Biochemist: The target is the phage gp6-like head-tail connector protein from Chloroflexi bacterium HGW-Chloroflexi-4.

Target sequence: MTPLLTAAECRVLVRTSMSDDDLDAVIARIERLITKRIGAPQNDENSVTITETVEGEGEHIFVKTRFSEIVSITEDGASVDADDYRAWGDSGMVERLPEGYQWDDVCVVTYKPVDQRDERKEATINLVRLYLERTAMVSENVAGEYSFDAPDWDKAIKRELKNLCFTGG

Starting minibinder: SEEFREELVKGINDVKSLIRKIENGEINASEVLQSVIKIVDSIKDEDAIKAIIERSKYKYERVKNPMAKAMLQLLIVLLEKKL

The two are predicted to dock like this:
Amino acid sequence: MTPLLTAAECRVLVRTSMSDDDLDAVIARIERLITKRIGAPQNDENSVTITETVEGEGEHIFVKTRFSEIVSITEDGASVDADDYRAWGDSGMVERLPEGYQWDDVCVVTYKPVDQRDERKEATINLVRLYLERTAMVSENVAGEYSFDAPDWDKAIKRELKNLCFTGG
Amino acid sequence: SEEFREELVKGINDVKSLIRKIENGEINASEVLQSVIKIVDSIKDEDAIKAIIERSKYKYERVKNPMAKAMLQLLIVLLEKKL
Repeated sequence: MTPLLTAAECRVLVRTSMSDDDLDAVIARIERLITKRIGAPQNDENSVTITETVEGEGEHIFVKTRFSEIVSITEDGASVDADDYRAWGDSGMVERLPEGYQWDDVCVVTYKPVDQRDERKEATINLVRLYLERTAMVSENVAGEYSFDAPDWDKAIKRELKNLCFTGG
Repeated sequence: SEEFREELVKGINDVKSLIRKIENGEINASEVLQSVIKIVDSIKDEDAIKAIIERSKYKYERVKNPMAKAMLQLLIVLLEKKL
């Protein structure tokens, strides 16, 4: 496990009585939830790739996040030459070429996401803040017993990720 | 979002269709102006606006028809005003 955010960095913006070990565990859990939705964060070597399977419909397909590079695309298992598409990384879009050609049914896109590690850290901090707020409220209201209600974590994560991905995961 | 993708795809297709009509002589200057205004008015999502501007600048450098170039230039200017 190699968290992007350290407990020390988190404590700059989040006050908590949790131990560093416990805070690290919460951070790691939240980072895993983010990674599950939008893929692994980019690294200094720009070597991280994400592979998505998307439905080909019309001339344009979309991946979940902004990208700096398309590594490869297959259509129904067949490789597509780089000359046969045009990538628009800031919109997460890939356009089939020549103009008028349409993507086949199943496209597998491998791409390098843009580096958004700072934005991921901020999202993680906000979700840690929410977690601590929720656990404090549950503790105050439940005599002798904790109950964690988690059904709306999906909404909270979507809200915090809206600037990092186009579909919220 | 779904609105982002829908607006972007529709905007791209409308621009493609307008270029084709201009190059085929199927549309006059007044109709081109009206079509540009409709395209600009139909796009609300800021990311879709930026994406269409970027793609339109790319196409501007490649289309040869003078009216299509002028249309793309007008489209870019009007979309930039919405940002």

Structural biologist: All structures and outcomes here come from computed predictions and comparisons between them, not from measurement.

Biochemist: The first step changes binder Ser1, whose backbone hydrogen-bonds to that of target Phe166, to Asn. How does affinity compare?

Structural biologist: It is predicted to match the start closely, so the start remains the current lead. Asn1 only grazes target Phe166 and Thr167; new contacts elsewhere may compensate.

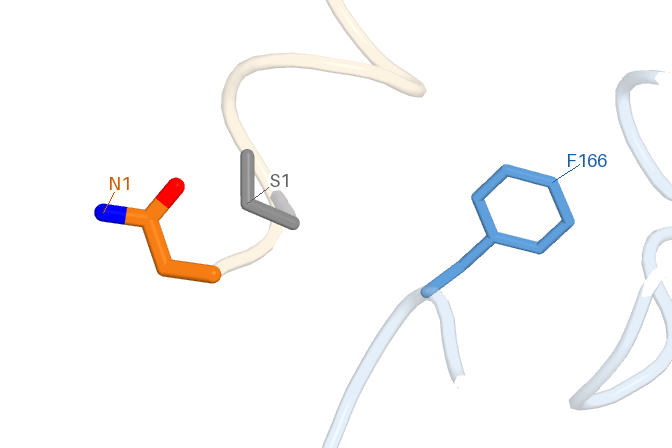
Ser1 to Asn beside target Phe166, with the old side chain gray, the new orange and the target blue. Here and below, any dashes link polar atoms that lie close in one sampled model; some don't hold up in repeat predictions, and the text doesn't count them.

Biochemist: Next come Arg5 to Lys, Glu6 to Lys, Asn24 to Lys and Val32 to Ala. Only Arg5 steadily touches the target, at Phe62 and the Val63 backbone. Stronger or weaker?

Structural biologist: About equal in the prediction, so none is kept. Lys5 retains the packing without the Val63 hydrogen bond, suggesting that bond is dispensable.

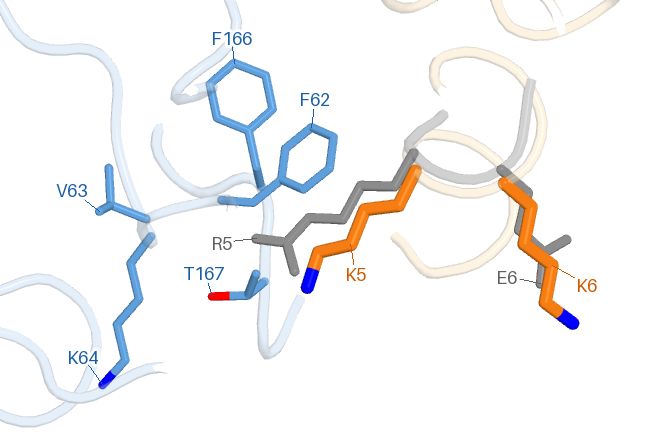
Arg5 to Lys and Glu6 to Lys near target Phe62 and Val63.

Biochemist: Binder Ile12 rests against target His60 and Met93. Does Ile12 to Leu impair binding?

Structural biologist: Yes, predicted binding is impaired. Leucine touches the same residues, so the contacts don't explain the loss.

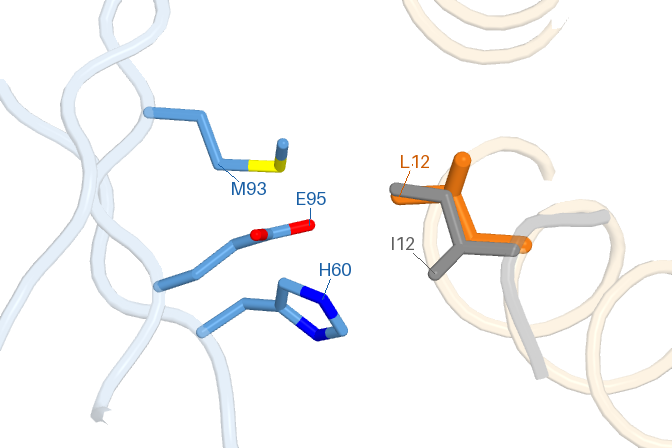
Ile12 to Leu beside target His60 and Met93.

Biochemist: Consider Leu8 to Tyr, Ile12 to Phe, Asn13 to Asp and Tyr58 to His. On the target, Leu8 meets Phe62 and Met93, Ile12 meets His60 and Met93, Asn13 brushes His60, and Tyr58 engages Arg86 and Trp88. Is this a stronger binder?

Structural biologist: No, it is modelled as weaker. Phe12 loses steady contact, His58 gives up target Arg86, and Asp13 sits near the like-charged target Glu59. Any of these could contribute.

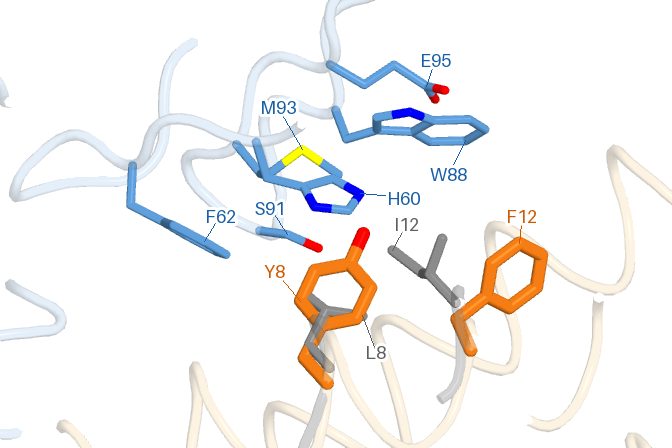
Leu8 to Tyr and Ile12 to Phe near target His60, Phe62 and Met93.

Biochemist: Now take Glu2 to Lys, Phe4 to Asn, Asn28 to Ser and Val77 to Lys. Only Phe4 has steady target partners: Phe62, Ser91 and Phe166. Which binds more strongly, variant or current lead?

Structural biologist: The variant, by prediction, and it becomes the current lead. Asn4 keeps only target Phe166, which binder Leu8 and Asp47 now also touch. Removing the bulky ring may let them close in, though this step cannot separate the edits.

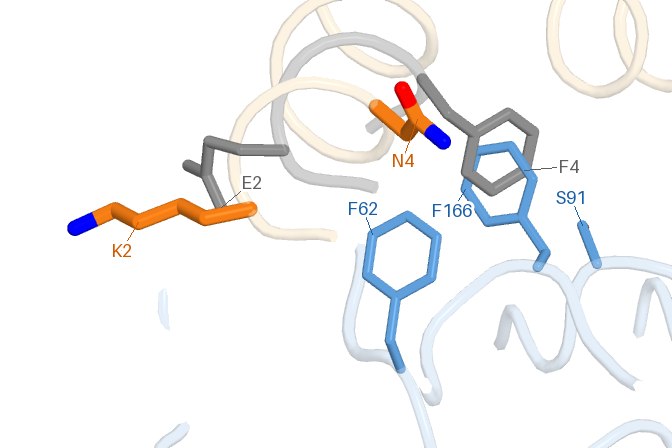
Phe4 to Asn and Glu2 to Lys, with target Phe62, Ser91 and Phe166.

Biochemist: Binder loop residue Asp45 skims target Lys162 and Phe166. Does Asp45 to Glu bind more tightly?

Structural biologist: Yes, tighter binding is predicted, and the edit is kept. Glu45 has no steady contact, but binder Ser1 and Asn4 gain hydrogen bonds to the target backbone at Thr167 and Phe166, respectively. The benefit may be indirect.

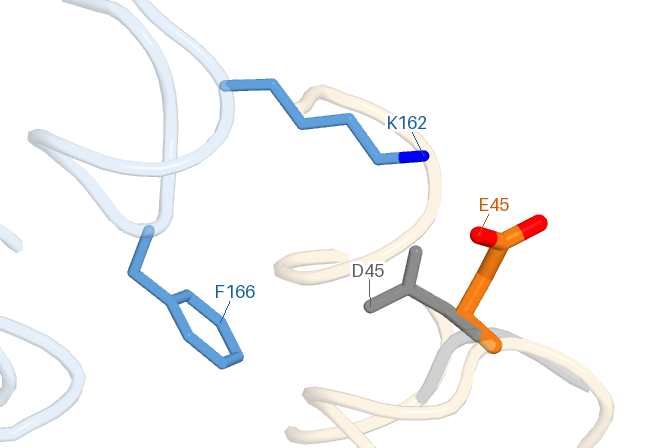
Asp45 to Glu near target Lys162 and Phe166.

Biochemist: Binder Asn4 holds target Phe166, and binder Lys59 now pairs with target Glu99. How does Asn4 to Ile with Lys59 to Asn compare?

Structural biologist: Its computed affinity falls short of the current lead's. Ile4 still touches Phe166, but its side chain cannot hydrogen-bond, and Asn59 loses the salt bridge. Either loss could matter.

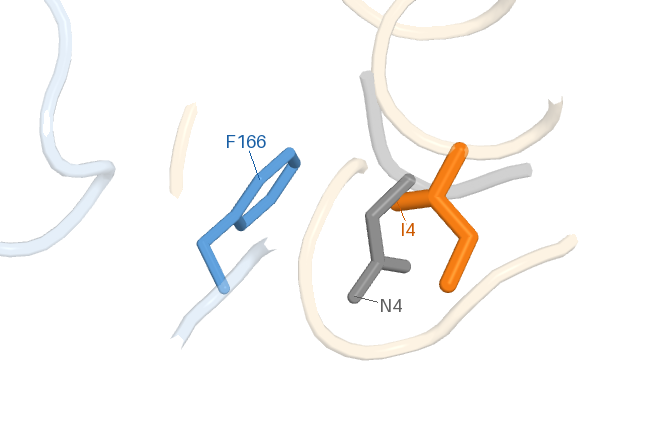
Asn4 to Ile beside target Phe166.

Biochemist: And Asn4 to Phe alone, replacing that same partner of target Phe166: stronger or weaker?

Structural biologist: Weaker, as modelled. The ring regains target Phe62 and Ser91, but the hydrogen bond disappears and binder Leu8 leaves Phe166. A small polar side chain seems better suited to this stretch of target backbone.

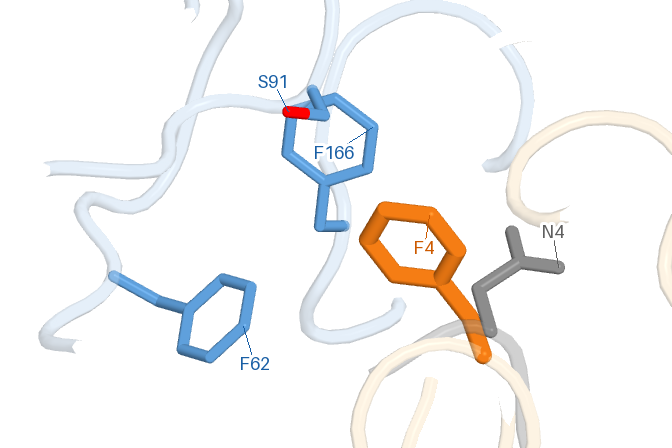
Asn4 to Phe among target Phe62, Ser91 and Phe166.

Biochemist: In the binder's third helix, Arg55 and Tyr58 lie against target Trp88. Arg55 also pairs with target Glu95 and Glu99, while Tyr58 hydrogen-bonds to target Arg86. Does Arg55 to Lys with Tyr58 to Lys impair binding?

Structural biologist: Yes, severely in the prediction, and the binder cannot be placed reliably. Trading an aromatic ring for a positive charge beside Arg86 is a possible cause.

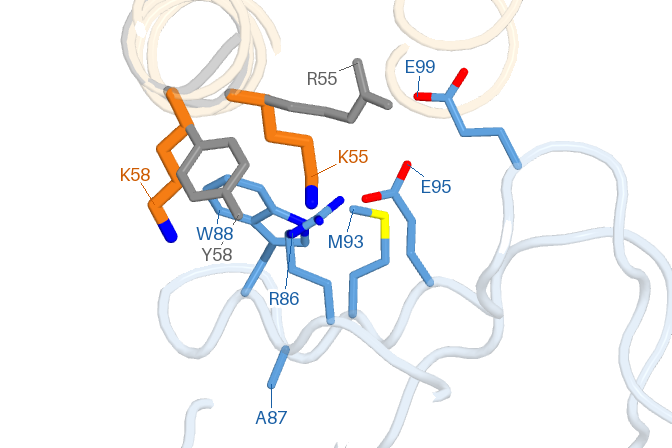
Arg55 to Lys and Tyr58 to Lys, overlaid on the earlier pose near target Arg86, Trp88 and Glu95.

Biochemist: Binder Asn13 and Ala48 lightly touch target His60 and Phe166, respectively. Does Asn13 to Gln with Ala48 to Met make a stronger binder?

Structural biologist: No, it is predicted to be far weaker. Gln13 has no steady contact, Met48 only grazes Phe166, and binder Ser1 and Asn4 lose their hydrogen bonds to Phe166. Methionine's bulk may displace the target's tail.

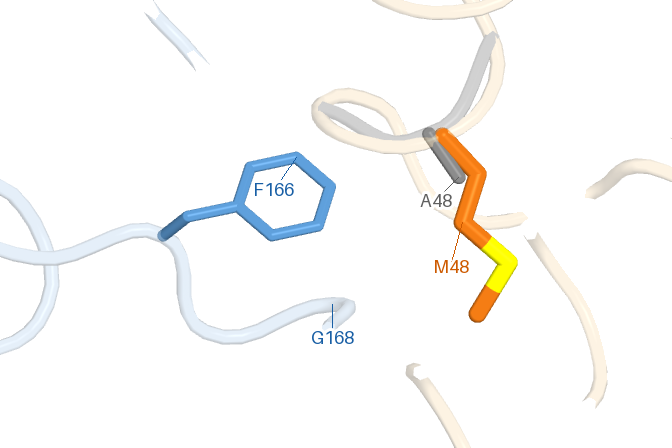
Ala48 to Met near target Phe166 and Gly168.

Biochemist: Next are Ser1 to Asn, Ile12 to Asn, Asn13 to His and Asp47 to Phe. On the target, Ser1 bonds to Phe166 and Thr167, Ile12 meets His60 and Met93, Asn13 brushes His60, and Asp47 engages Arg66 and Phe166. Which design binds more strongly?

Structural biologist: The current lead, by a wide predicted margin. The variant has no trustworthy placement, so I can only suspect the loss of Ile12's nonpolar packing or Asp47's salt bridge.

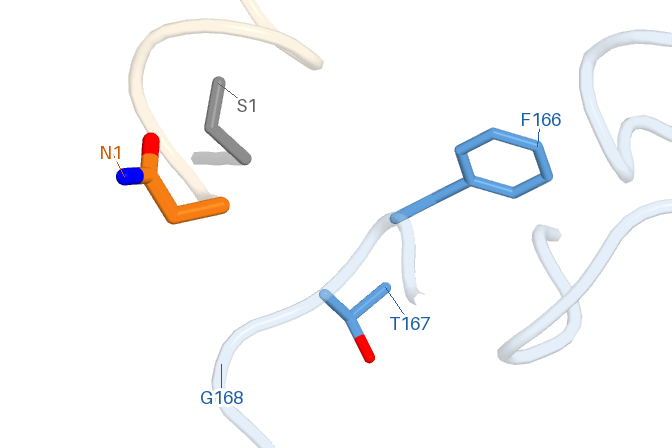
Ser1 to Asn with target Phe166, Thr167 and Gly168.

Biochemist: Does Asn13 to Glu alone, at that glancing contact with target His60, tighten binding?

Structural biologist: No, predicted binding is essentially unchanged, and Asn13 stays. Glu13 makes no steady contact. This tolerance hints that other edits drove the earlier losses involving this position.

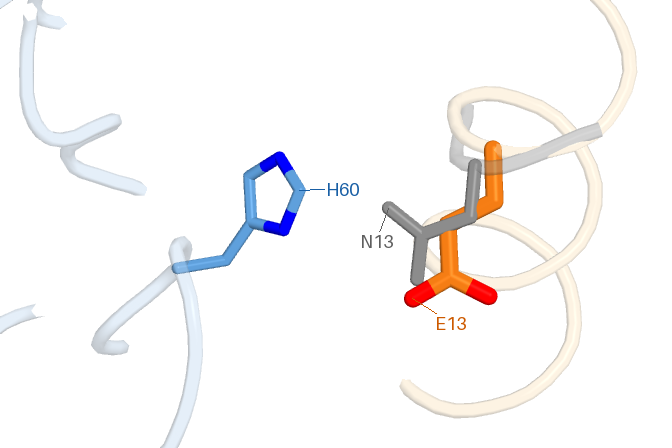
Asn13 to Glu beside target His60.

Biochemist: Binder Arg5 lies against target Phe62 and Thr167, and binder Lys59 pairs with target Glu99. How does Arg5 to Phe with Lys59 to Trp compare?

Structural biologist: Its expected affinity falls far short, with no dependable bound arrangement. Tryptophan cannot form the salt bridge, and rigid rings may fit poorly where flexible chains sat.

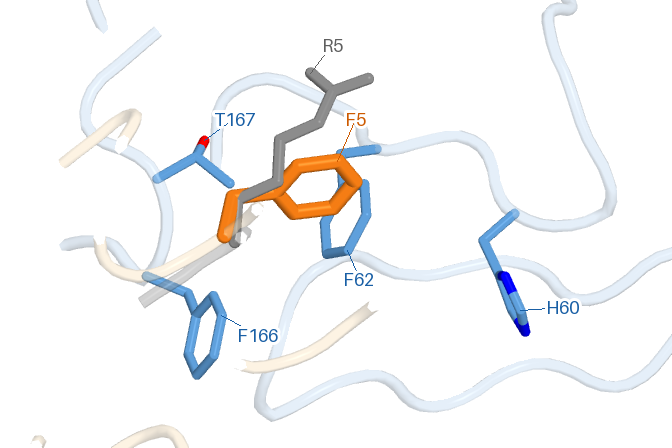
Arg5 to Phe, overlaid on the earlier pose near target Phe62 and Thr167.

Biochemist: Binder Glu54 touches target Trp88, close to the like-charged target Asp90. Is Glu54 to Ile stronger or weaker?

Structural biologist: Neither, by prediction, so Glu54 stays. Ile54 touches both residues without repulsion, but binder Arg55 loses its salt bridge to target Glu99, perhaps offsetting that relief.

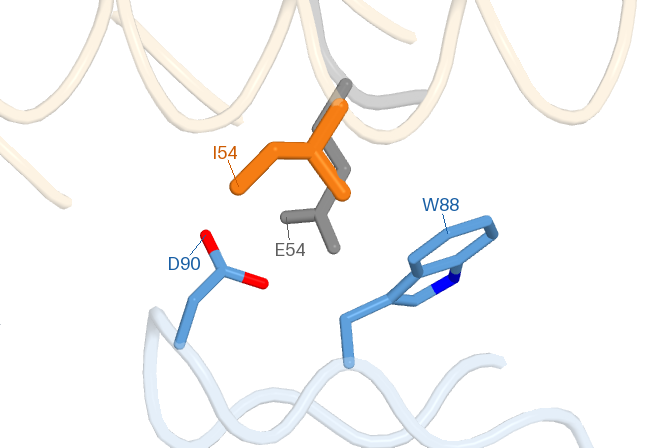
Glu54 to Ile beside target Trp88 and Asp90.

Biochemist: Binder Lys16 engages target Glu59, His60, Glu95 and Glu99, while binder Tyr58 meets target Arg86 and Trp88. Does Lys16 to Arg with Tyr58 to Phe impair binding?

Structural biologist: No, modelled binding is intact, though the current lead stands. Arg16 pairs with target Glu59 and Glu99, and Phe58 keeps the packing without the hydrogen bond. The charge and the ring seem to be what count.

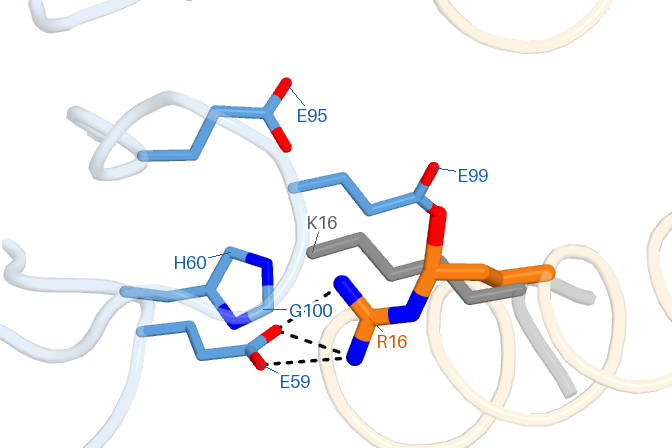
Lys16 to Arg among target Glu59, His60, Glu95 and Glu99.

Biochemist: Take Glu54 to His with Arg55 to Ile. Both originals touch target Trp88, with Glu54 near target Asp90 and Arg55 bridging target Glu95 and Glu99. Is this a stronger binder?

Structural biologist: Yes, it is predicted to be stronger, and both edits are kept. Both new residues rest on Trp88, and His54 hydrogen-bonds to Asp90. Replacing repulsion with a bond may outweigh the lost salt bridges, though neither edit is isolated.

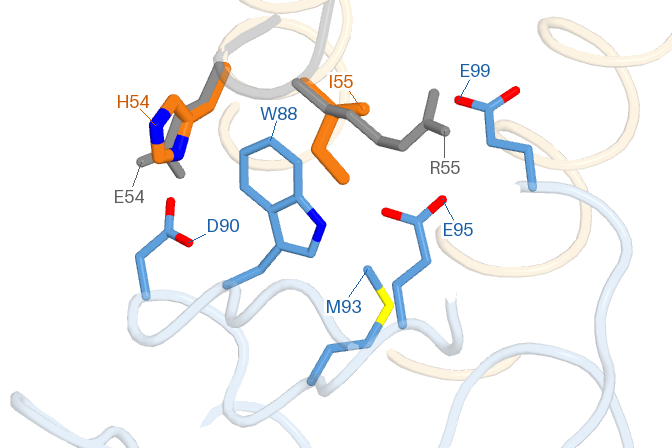
Glu54 to His and Arg55 to Ile near target Trp88, Asp90, Glu95 and Glu99.

Biochemist: Which design is best overall?

Structural biologist: That one, predicted to bind far better than the start. It carries Glu2 to Lys, Phe4 to Asn, Asn28 to Ser, Asp45 to Glu, Glu54 to His, Arg55 to Ile and Val77 to Lys.

Final sequence: SKENREELVKGINDVKSLIRKIENGEISASEVLQSVIKIVDSIKEEDAIKAIIHISKYKYERVKNPMAKAMLQLLIKLLEKKL

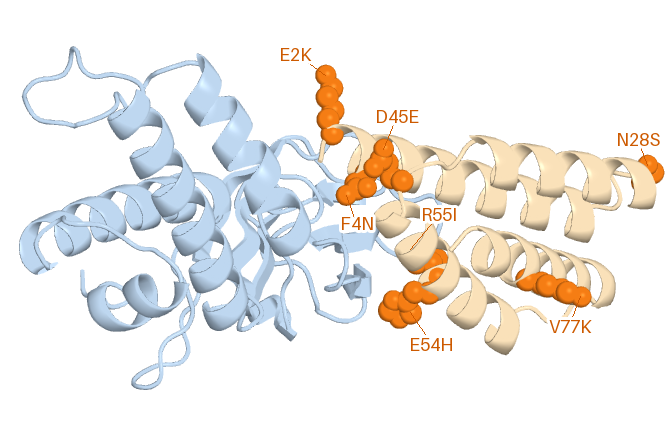
The final complex, with the target pale blue, the binder pale orange and changed side chains as orange spheres.

Biochemist: What does this target want from a binder?

Structural biologist: The predictions favor hydrogen bonds from binder Ser1 and Asn4 to the target's backbone around Phe166. Along the binder's first helix, they favor Arg5, Leu8 and Val9 covering target Phe62, isoleucine at 12, and a positive charge at 16 facing the target's glutamates. Glutamate is preferred to aspartate at binder position 45.

In the third helix, the favored design pairs Asp47 with target Arg66 and Lys59 with target Glu99. It surrounds target Trp88 with His54, Ile55 and an aromatic ring at 58, with the histidine also bonding to target Asp90.

The predictions argue against phenylalanine at binder position 4 and leucine at 12. Less certainly, because those edits come in groups, they discourage bulk at 48, lysine at 58, and aromatic rings at 5 and 59.